Our target was a nitroreductase, a member of a family of flavin-dependent enzymes that reduce nitro compounds. The site on it consisted mostly of loops, with contributions from strands and helices, and it mixed nonpolar surface with positively charged side chains.

The target's sequence was: MSSVKTAQTSHKVLDLIKERWSPRSYSAQPVTEEEVLTILEGASWAPSANNSQPWRYVYALAGTPGFDKLYSALMPGNQPWAKNAAALVLSIGIRELPDLEQKNHYYAHDTGMSNAFLLLQADSMGINGHVMAGFHKQQIAESLELLPTEEPLVIIALGRRDEAEKLEEPYKSRELAPRTRKPLSEFTKLA

The starting design, a 65-residue minibinder, was: WDDLSEEQREEIYKELEEMGMEDFADEVPEIVAKLIKEGYDTSTPEFRAKLFQYLNEKVSNFYSQ

Predicted complex (target, then binder):
């Protein structure tokens, strides 16, 4: 059964890519630490410049003090729904090449590729991810005692999708809305 | 956004910093333009409150598609 969130594509896109989307409604079914580690290992197989692997992940399961630390850094637009996530993951980019003491120009690009693998790996296991920019970077850097070279990039909510009807507005309406993408002609050009 | 004085823009940036939202400063001009089009008076506390309400909503949807 297709949902309003299923990608409509003219070319043969992988089913996993067509089906994953970012829900806000999560069931109370927990995610285990083993499942989170599996997801993060999947994320680690993303490519990176010079194999620098500039990503770091801090994760926490619901019901733990670590979850409360990450949750407390979320902005008000994210707290009402993300409180029900089974896990929260902070995605960190490392700005410098430690052995070379110089800027890694690709740290954010490469961490973004790892985050995309994270989302696909989770979805393949029936665990849905939702990336958030709406959090207080300085607060979380202080709370987790991050090093100056460690940049908080996004927080990712993980959970097993539940019915939109559990959400308050405006989240319920957003959960039920279709997704859109620009047509290929707007972002591709034959060289 | 260009309709605001430099002092008004600096006050908004200062408030962003005080609220820990300085990373989202680039989103502000579009929201200001929307509020002016909606008829809000830029000199009022109501304008400022709505600005941050819309900013918070916009940021919460950054990755929702």

However plausible they sound, the structures and binding effects I describe were all computed, and none was measured. Each variant was made from the best design up to that point, which I call the current lead, and was compared with it.

The first variant carried Phe24→Val and Asn61→Asp. The binder's Phe24, in a loop, had rested against the target's Met75 and Ala133, while Asn61, on the binder's third helix, had hydrogen-bonded to the target's Arg24 and Arg174. The prediction was impaired binding, so the starting design stayed. No reliable bound arrangement emerged, leaving no new contacts to inspect. Valine may have been too small to replace the ring, but the two mutations could not be judged separately.

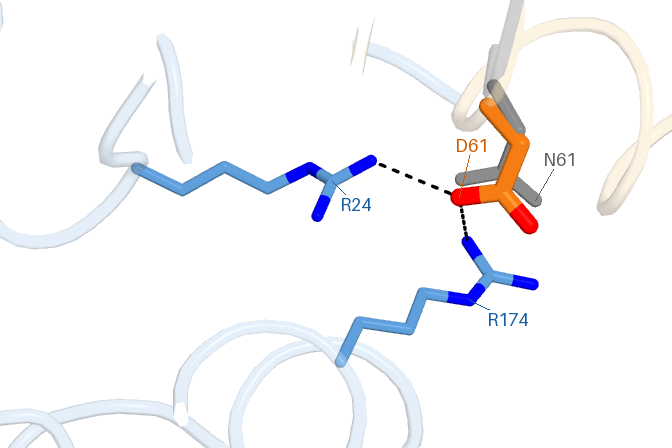
Asn61→Asp is shown with the old side chain in gray, the new one in orange, and the target's Arg24 and Arg174 in blue. Only one of the repeated predictions is pictured each time, with dashes for its possible hydrogen bonds; some don't hold up in repeat predictions, and the text doesn't count them.

Next came Asn56→Ala and Val59→Ser, both on the third helix. Asn56 had leaned on the target's Pro76, and Val59 had only grazed its Met75, Ala133 and Gly134. The expectation from the model was that this pair weakened binding, and it was dropped. Again the binder could not be placed with confidence. Shortening one side chain and making another polar perhaps left the helix too little to pack with.

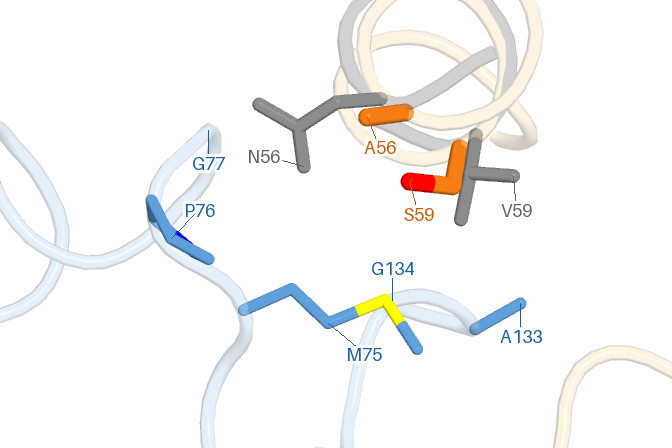
Asn56→Ala and Val59→Ser appear with the target's Met75, Pro76, Gly77, Ala133 and Gly134.

Then Asn56→Asp was tried alone, changing the amide beside the target's Pro76 into an acid of similar size. After this mutation, the binder showed a predicted gain in affinity, and the variant became the current lead. Asp56 lay against the target's Met75 and Pro76 and hydrogen-bonded to the backbone of Gly77. Elsewhere, the binder's Val59 settled onto target Ala133, although Tyr63 lost target Val154 and Ser64 lost its bond to target His130. A carboxylate is a good acceptor for a backbone NH, which may have helped seat the helix.

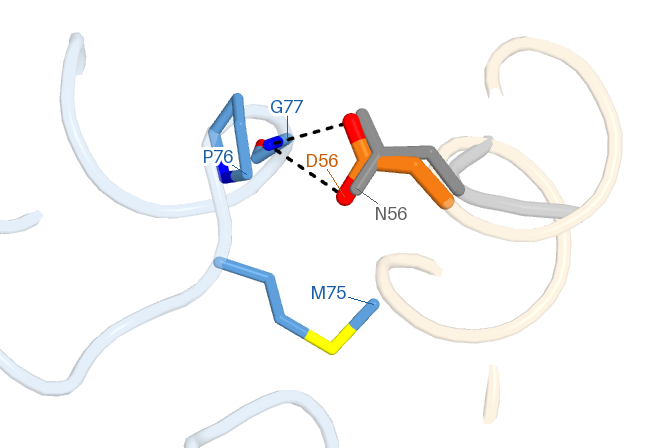
Asn56→Asp is drawn beside the target's Met75, Pro76 and Gly77.

Asp23→Glu lengthened a binder loop residue that had both touched the target's Lys137 and formed a salt bridge with it. The mutation had essentially no effect on predicted binding and was not kept. Glu23 preserved both interactions, while the binder's Val59 slipped off target Ala133. A flexible lysine could presumably meet either acid.

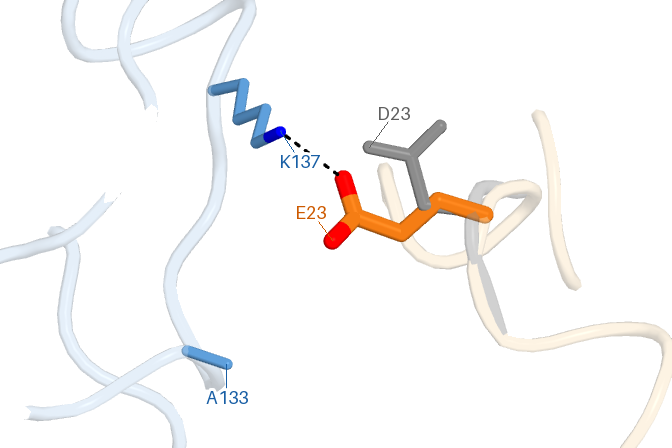
Asp23→Glu is shown with the target's Ala133 and Lys137.

The following variant combined Met21→Tyr with Leu51→Phe. Met21, in the binder's loop, had touched the target's Met75, whereas Leu51, on the third helix, had no lasting contact with the target. Predicted affinity came out improved, and both mutations were carried forward. Tyr21 reached the target's His136 as well as Met75, and Phe51 stayed out of the interface. The binder's Ser60 gained a hydrogen bond to target Arg174, while Asp56 lost its bond to target Gly77 and Val59 left target Ala133. I suspect the broad tyrosine ring covered its patch better, though Phe51 could have helped from within the binder.

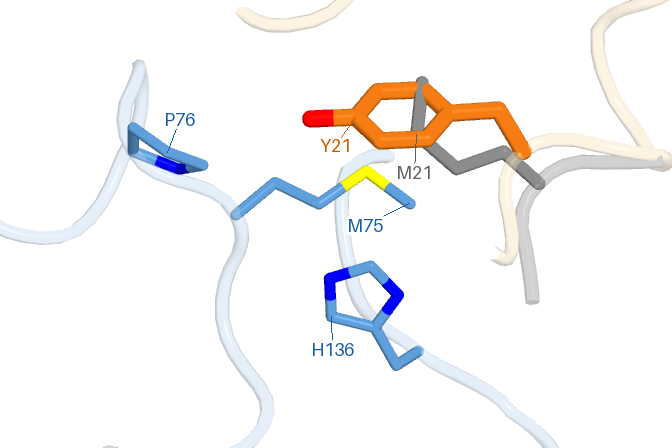
Met21→Tyr appears alongside the target's Met75, Pro76 and His136.

Gly20→Tyr was then paired with Asn61→Asp. The loop glycine had just brushed the target's Met75 and His136, and Asn61 had hydrogen-bonded to its Arg24 and Arg174. The model returned impaired binding, and the current lead stood. Tyr20 met the target's Gln138, Asp61 formed salt bridges with both arginines, and the binder's Ser64 lost its hydrogen bond to target Arg24. These contacts did not readily explain the result. Possibly the loop needed glycine's backbone freedom.

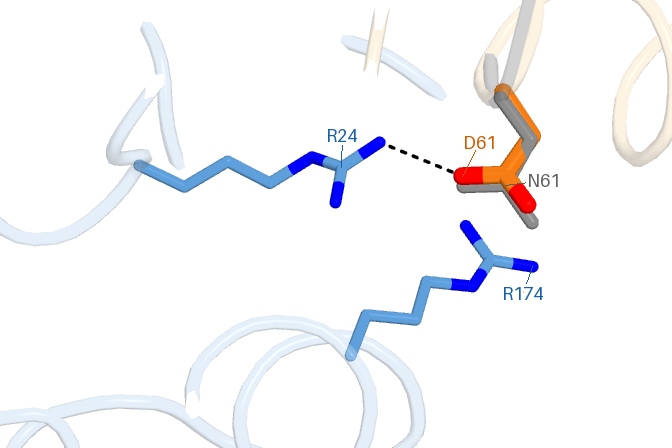
Asn61→Asp is drawn with the target's Arg24 and Arg174.

In the binder's tail came Tyr63→Phe and Gln65→Asp. Tyr63 had sat on the target's Val131 and Ala133. Gln65 had lain along target Arg179, bonded through its own backbone to Arg179 and Arg181, and hydrogen-bonded to the backbone of Thr180. The calculation suggested that the pair weakened binding, so neither was kept. Phe63 added the target's Met132 and Val154, and Asp65 made salt bridges to its Arg20 and Arg179 and contacts with its Trp21 and Ser22. However, the Thr180 bond disappeared, as did the hydrogen bonds from binder Asn61 to target Arg174 and binder Ser64 to target Arg24. The new contacts apparently did not repay the disturbance.

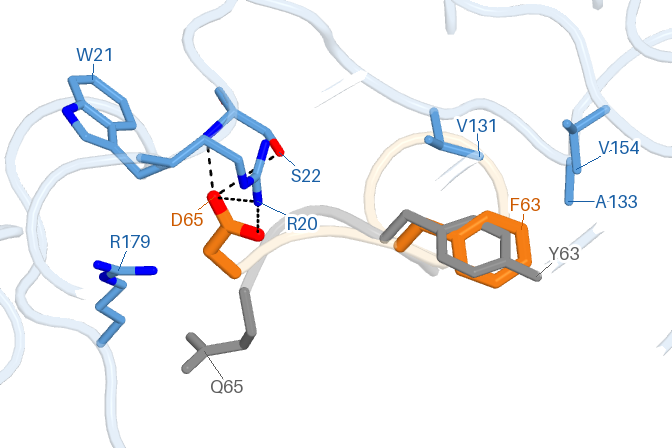
Tyr63→Phe and Gln65→Asp are shown among the target's Arg20, Trp21, Ser22, Val131, Ala133, Val154 and Arg179.

Gln65→Trp changed only that terminal residue, which had engaged the target from Arg179 to Arg181. Afterward, the binder showed a predicted loss in affinity relative to the current lead, which was retained. Trp65 merely skimmed Arg181, and, among other shifts, the binder's Ser60 lost its bonds to target Arg24 and Arg174. The bulky ring probably could not fit where glutamine had, and so displaced the backbone too.

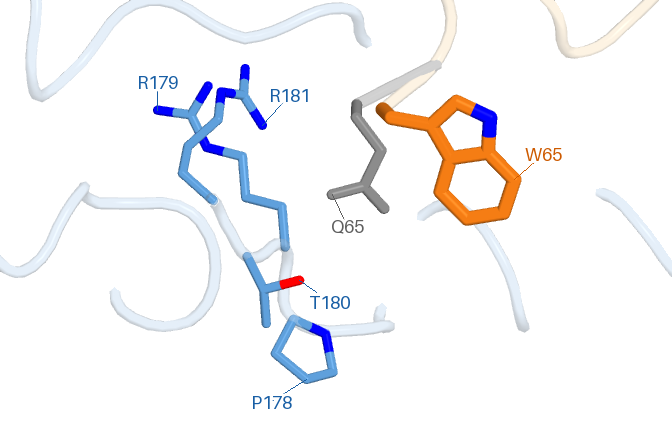
Gln65→Trp appears with the target's Pro178, Arg179, Thr180 and Arg181.

Back in the binder's loop, Gly20→Ala and Asp23→Tyr replaced the glycine near target Met75 and His136 and the acid paired with target Lys137. These mutations greatly weakened predicted binding and were discarded. Ala20 found no stable partner, and Tyr23 touched Lys137 without a salt bridge. Losing the charge pair was a likely cause, although losing glycine may have contributed.

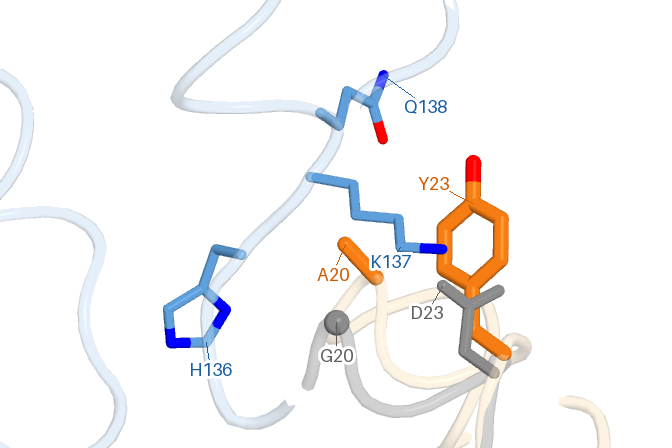
Gly20→Ala and Asp23→Tyr are drawn with the target's His136, Lys137 and Gln138.

Another variant joined Tyr21→Met to Gln65→Asn. Tyr21 had covered the target's Met75 and His136, and Gln65 had held its Arg179 to Arg181 stretch. Computed affinity was compromised, and the current lead remained. Met21 kept both partners, but Asn65 lost the backbone bond to Arg179. Despite some gains elsewhere, the binder's Phe24 left target Met75, and Ser60 lost its bonds to target Arg24 and Arg174. The same losses had accompanied Trp65, hinting that changes at the tail shifted the wider interface.

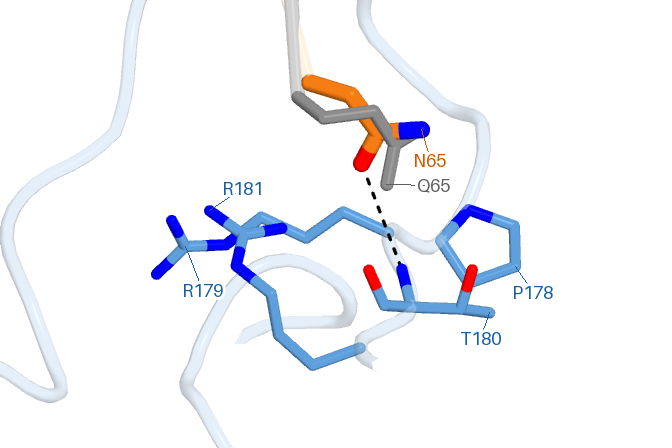
Gln65→Asn is shown beside the target's Pro178, Arg179, Thr180 and Arg181.

Asp23→Glu and Asn61→Asp then arrived together. Asp23 had paired with the target's Lys137, and Asn61 had hydrogen-bonded to its Arg24 and Arg174. The model's answer was improved binding, and this became the current lead. Glu23 kept the salt bridge, and Asp61 formed salt bridges to both arginines. The binder's Glu57 gained a backbone bond to target Arg174, while Phe62 lost target Ala133 and Ser64 its bond to target Arg24. Since Glu23 alone had been neutral in an earlier design, an acid between two arginines seemed the likelier benefit. If so, the earlier variants containing Asp61 had suffered from their companion mutations.

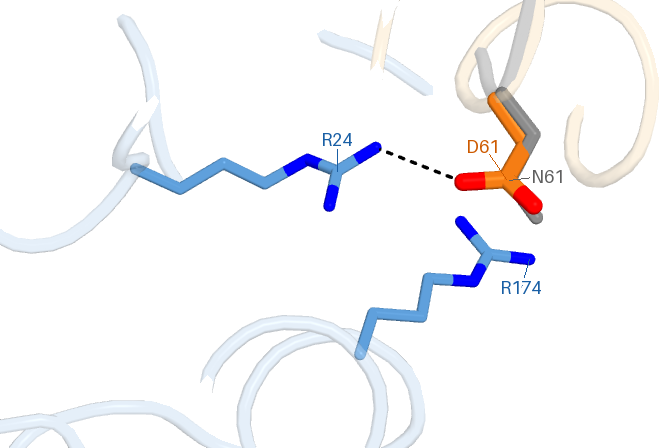
Asn61→Asp appears with the target's Arg24 and Arg174.

Asp61→Ile and Tyr63→Met replaced the acid bridging those arginines and the ring lying on target Val131 and Ala133. The pair was expected to weaken binding severely and was rejected. No trustworthy placement of the binder was found. Isoleucine offers arginines neither charge nor side-chain hydrogen bonds, and methionine lacks a flat ring, so either could have been responsible.

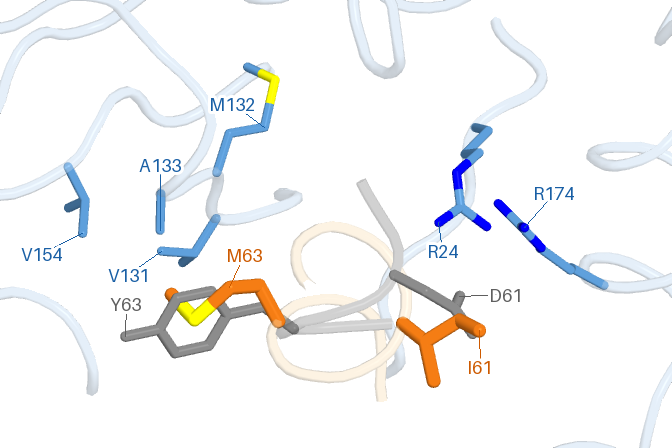
Asp61→Ile and Tyr63→Met are drawn among the target's Arg24, Val131, Met132, Ala133, Val154 and Arg174.

With Gly20→Gln and Glu23→Phe, the mutations again fell on the glycine that brushed target Met75 and His136 and the acid that met target Lys137. The binder then showed a large predicted loss in affinity, and the current lead held. Gln20 made only glancing contact with the target's His136, Gln138 and Gln139, and Phe23 rested on Lys137 with no charge to offer. This echoed the tyrosine result and again suggested that the salt bridge mattered, though glycine had been removed both times.

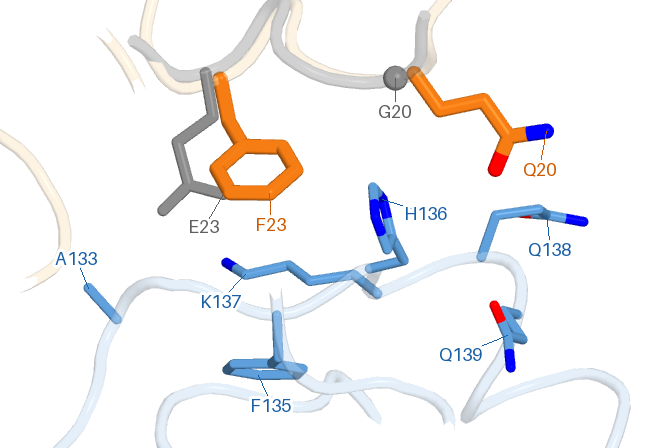
Gly20→Gln and Glu23→Phe are shown with the target's Ala133, Phe135, His136, Lys137, Gln138 and Gln139.

Asp56→Ala came with Tyr63→Leu. Asp56 had touched the target's Pro76, and Tyr63 its Val131 and Ala133. Together they sharply weakened modelled binding and were set aside. The complex was too uncertain to read contacts from. My inference was that smaller side chains left one or both patches poorly covered.

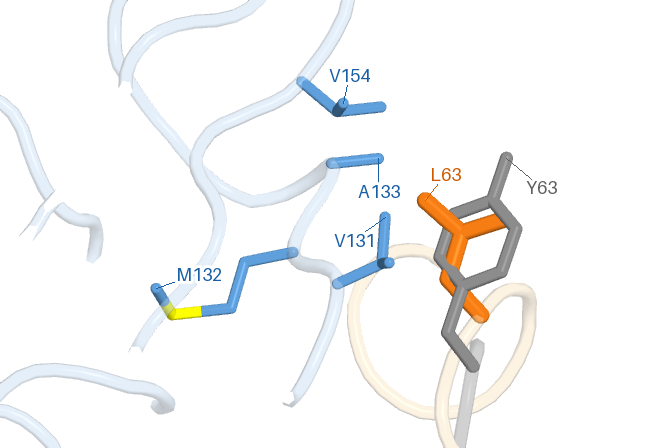
Tyr63→Leu appears beside the target's Val131, Met132, Ala133 and Val154.

Glu57→Leu and Ser60→Ala both lay on the third helix. Glu57 had bonded through its backbone to the target's Arg174. Ser60 had hydrogen-bonded to that arginine too, touched target Gly77, and made a backbone bond to target Arg24. Affinity was predicted to be improved, and both mutations entered the current lead. Leu57 nestled against the target's Pro170 and Tyr171, Ala60 kept the Gly77 and Arg24 contacts, and the binder's Phe62 regained target Ala133. Both bonds to Arg174 were gone, so burying leucine against two rings plausibly outweighed them, although alanine may also have steadied the helix.

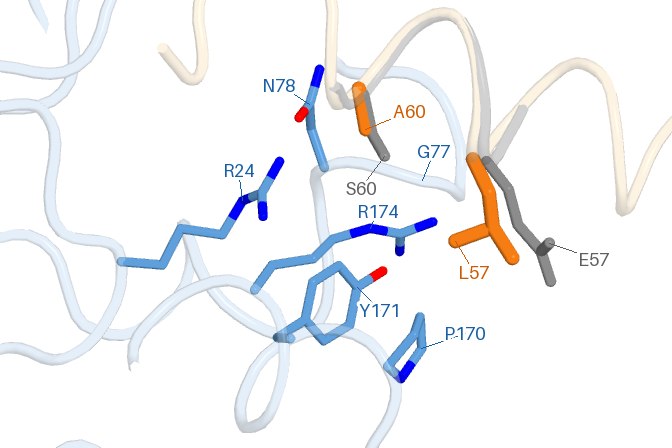
Glu57→Leu and Ser60→Ala are drawn with the target's Arg24, Gly77, Asn78, Pro170, Tyr171 and Arg174.

Met19→Thr was combined with Tyr21→Ile. Met19, on the binder's first helix, had scarcely reached the target's His136, while Tyr21 had spanned its Met75 and His136. The computed result was impaired binding, and neither mutation was kept. Thr19 remained marginal, and Ile21 touched Met75 alone. The branched isoleucine probably lacked the reach to cover His136.

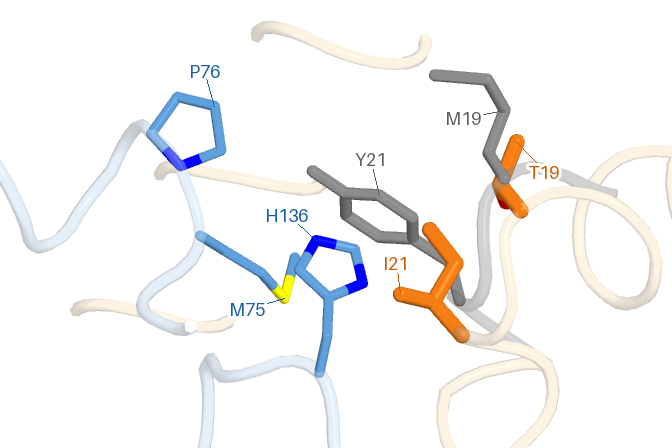
Met19→Thr and Tyr21→Ile are shown with the target's Met75, Pro76 and His136.

The best design overall therefore carried Met21→Tyr, Asp23→Glu, Leu51→Phe, Asn56→Asp, Glu57→Leu, Ser60→Ala and Asn61→Asp. It was predicted to bind far better than the starting design, with a confidently modelled interface.

Its sequence was: WDDLSEEQREEIYKELEEMGYEEFADEVPEIVAKLIKEGYDTSTPEFRAKFFQYLDLKVADFYSQ

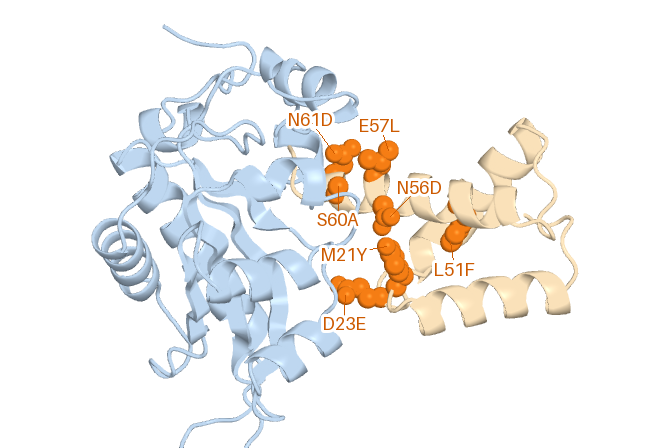
The whole final complex is shown with the target in pale blue, the binder in pale orange, and side chains that differ from the start as orange spheres.

So what did this target want from a binder? The predictions favored acids facing its positive charges: aspartate or glutamate at binder position 23 for target Lys137, and aspartate at 61 for target Arg24 and Arg174. They also favored aspartate at 56, beside target Pro76, the only improvement traced to a single mutation.

For packing, they favored a design with Tyr21 over target Met75 and His136, Phe24 on Met75 and Ala133, Leu57 against Pro170 and Tyr171, Phe62 on Ala133, and Tyr63 across Val131, Ala133 and Val154. A small residue at binder position 60 suited target Gly77, and glutamine at 65 held the target's Arg179 to Arg181 loop.

Most of the warnings came from paired mutations, so they were less certain individually. The predictions disfavored variants that replaced the binder's Gly20, exchanged the acids at 23, 56 or 61 for nonpolar or aromatic residues, removed the rings at 21, 24 or 63, or altered Gln65. Extra contacts alone did not ensure better predicted binding, particularly when they came at the cost of the hydrogen bonds anchoring the binder's tail.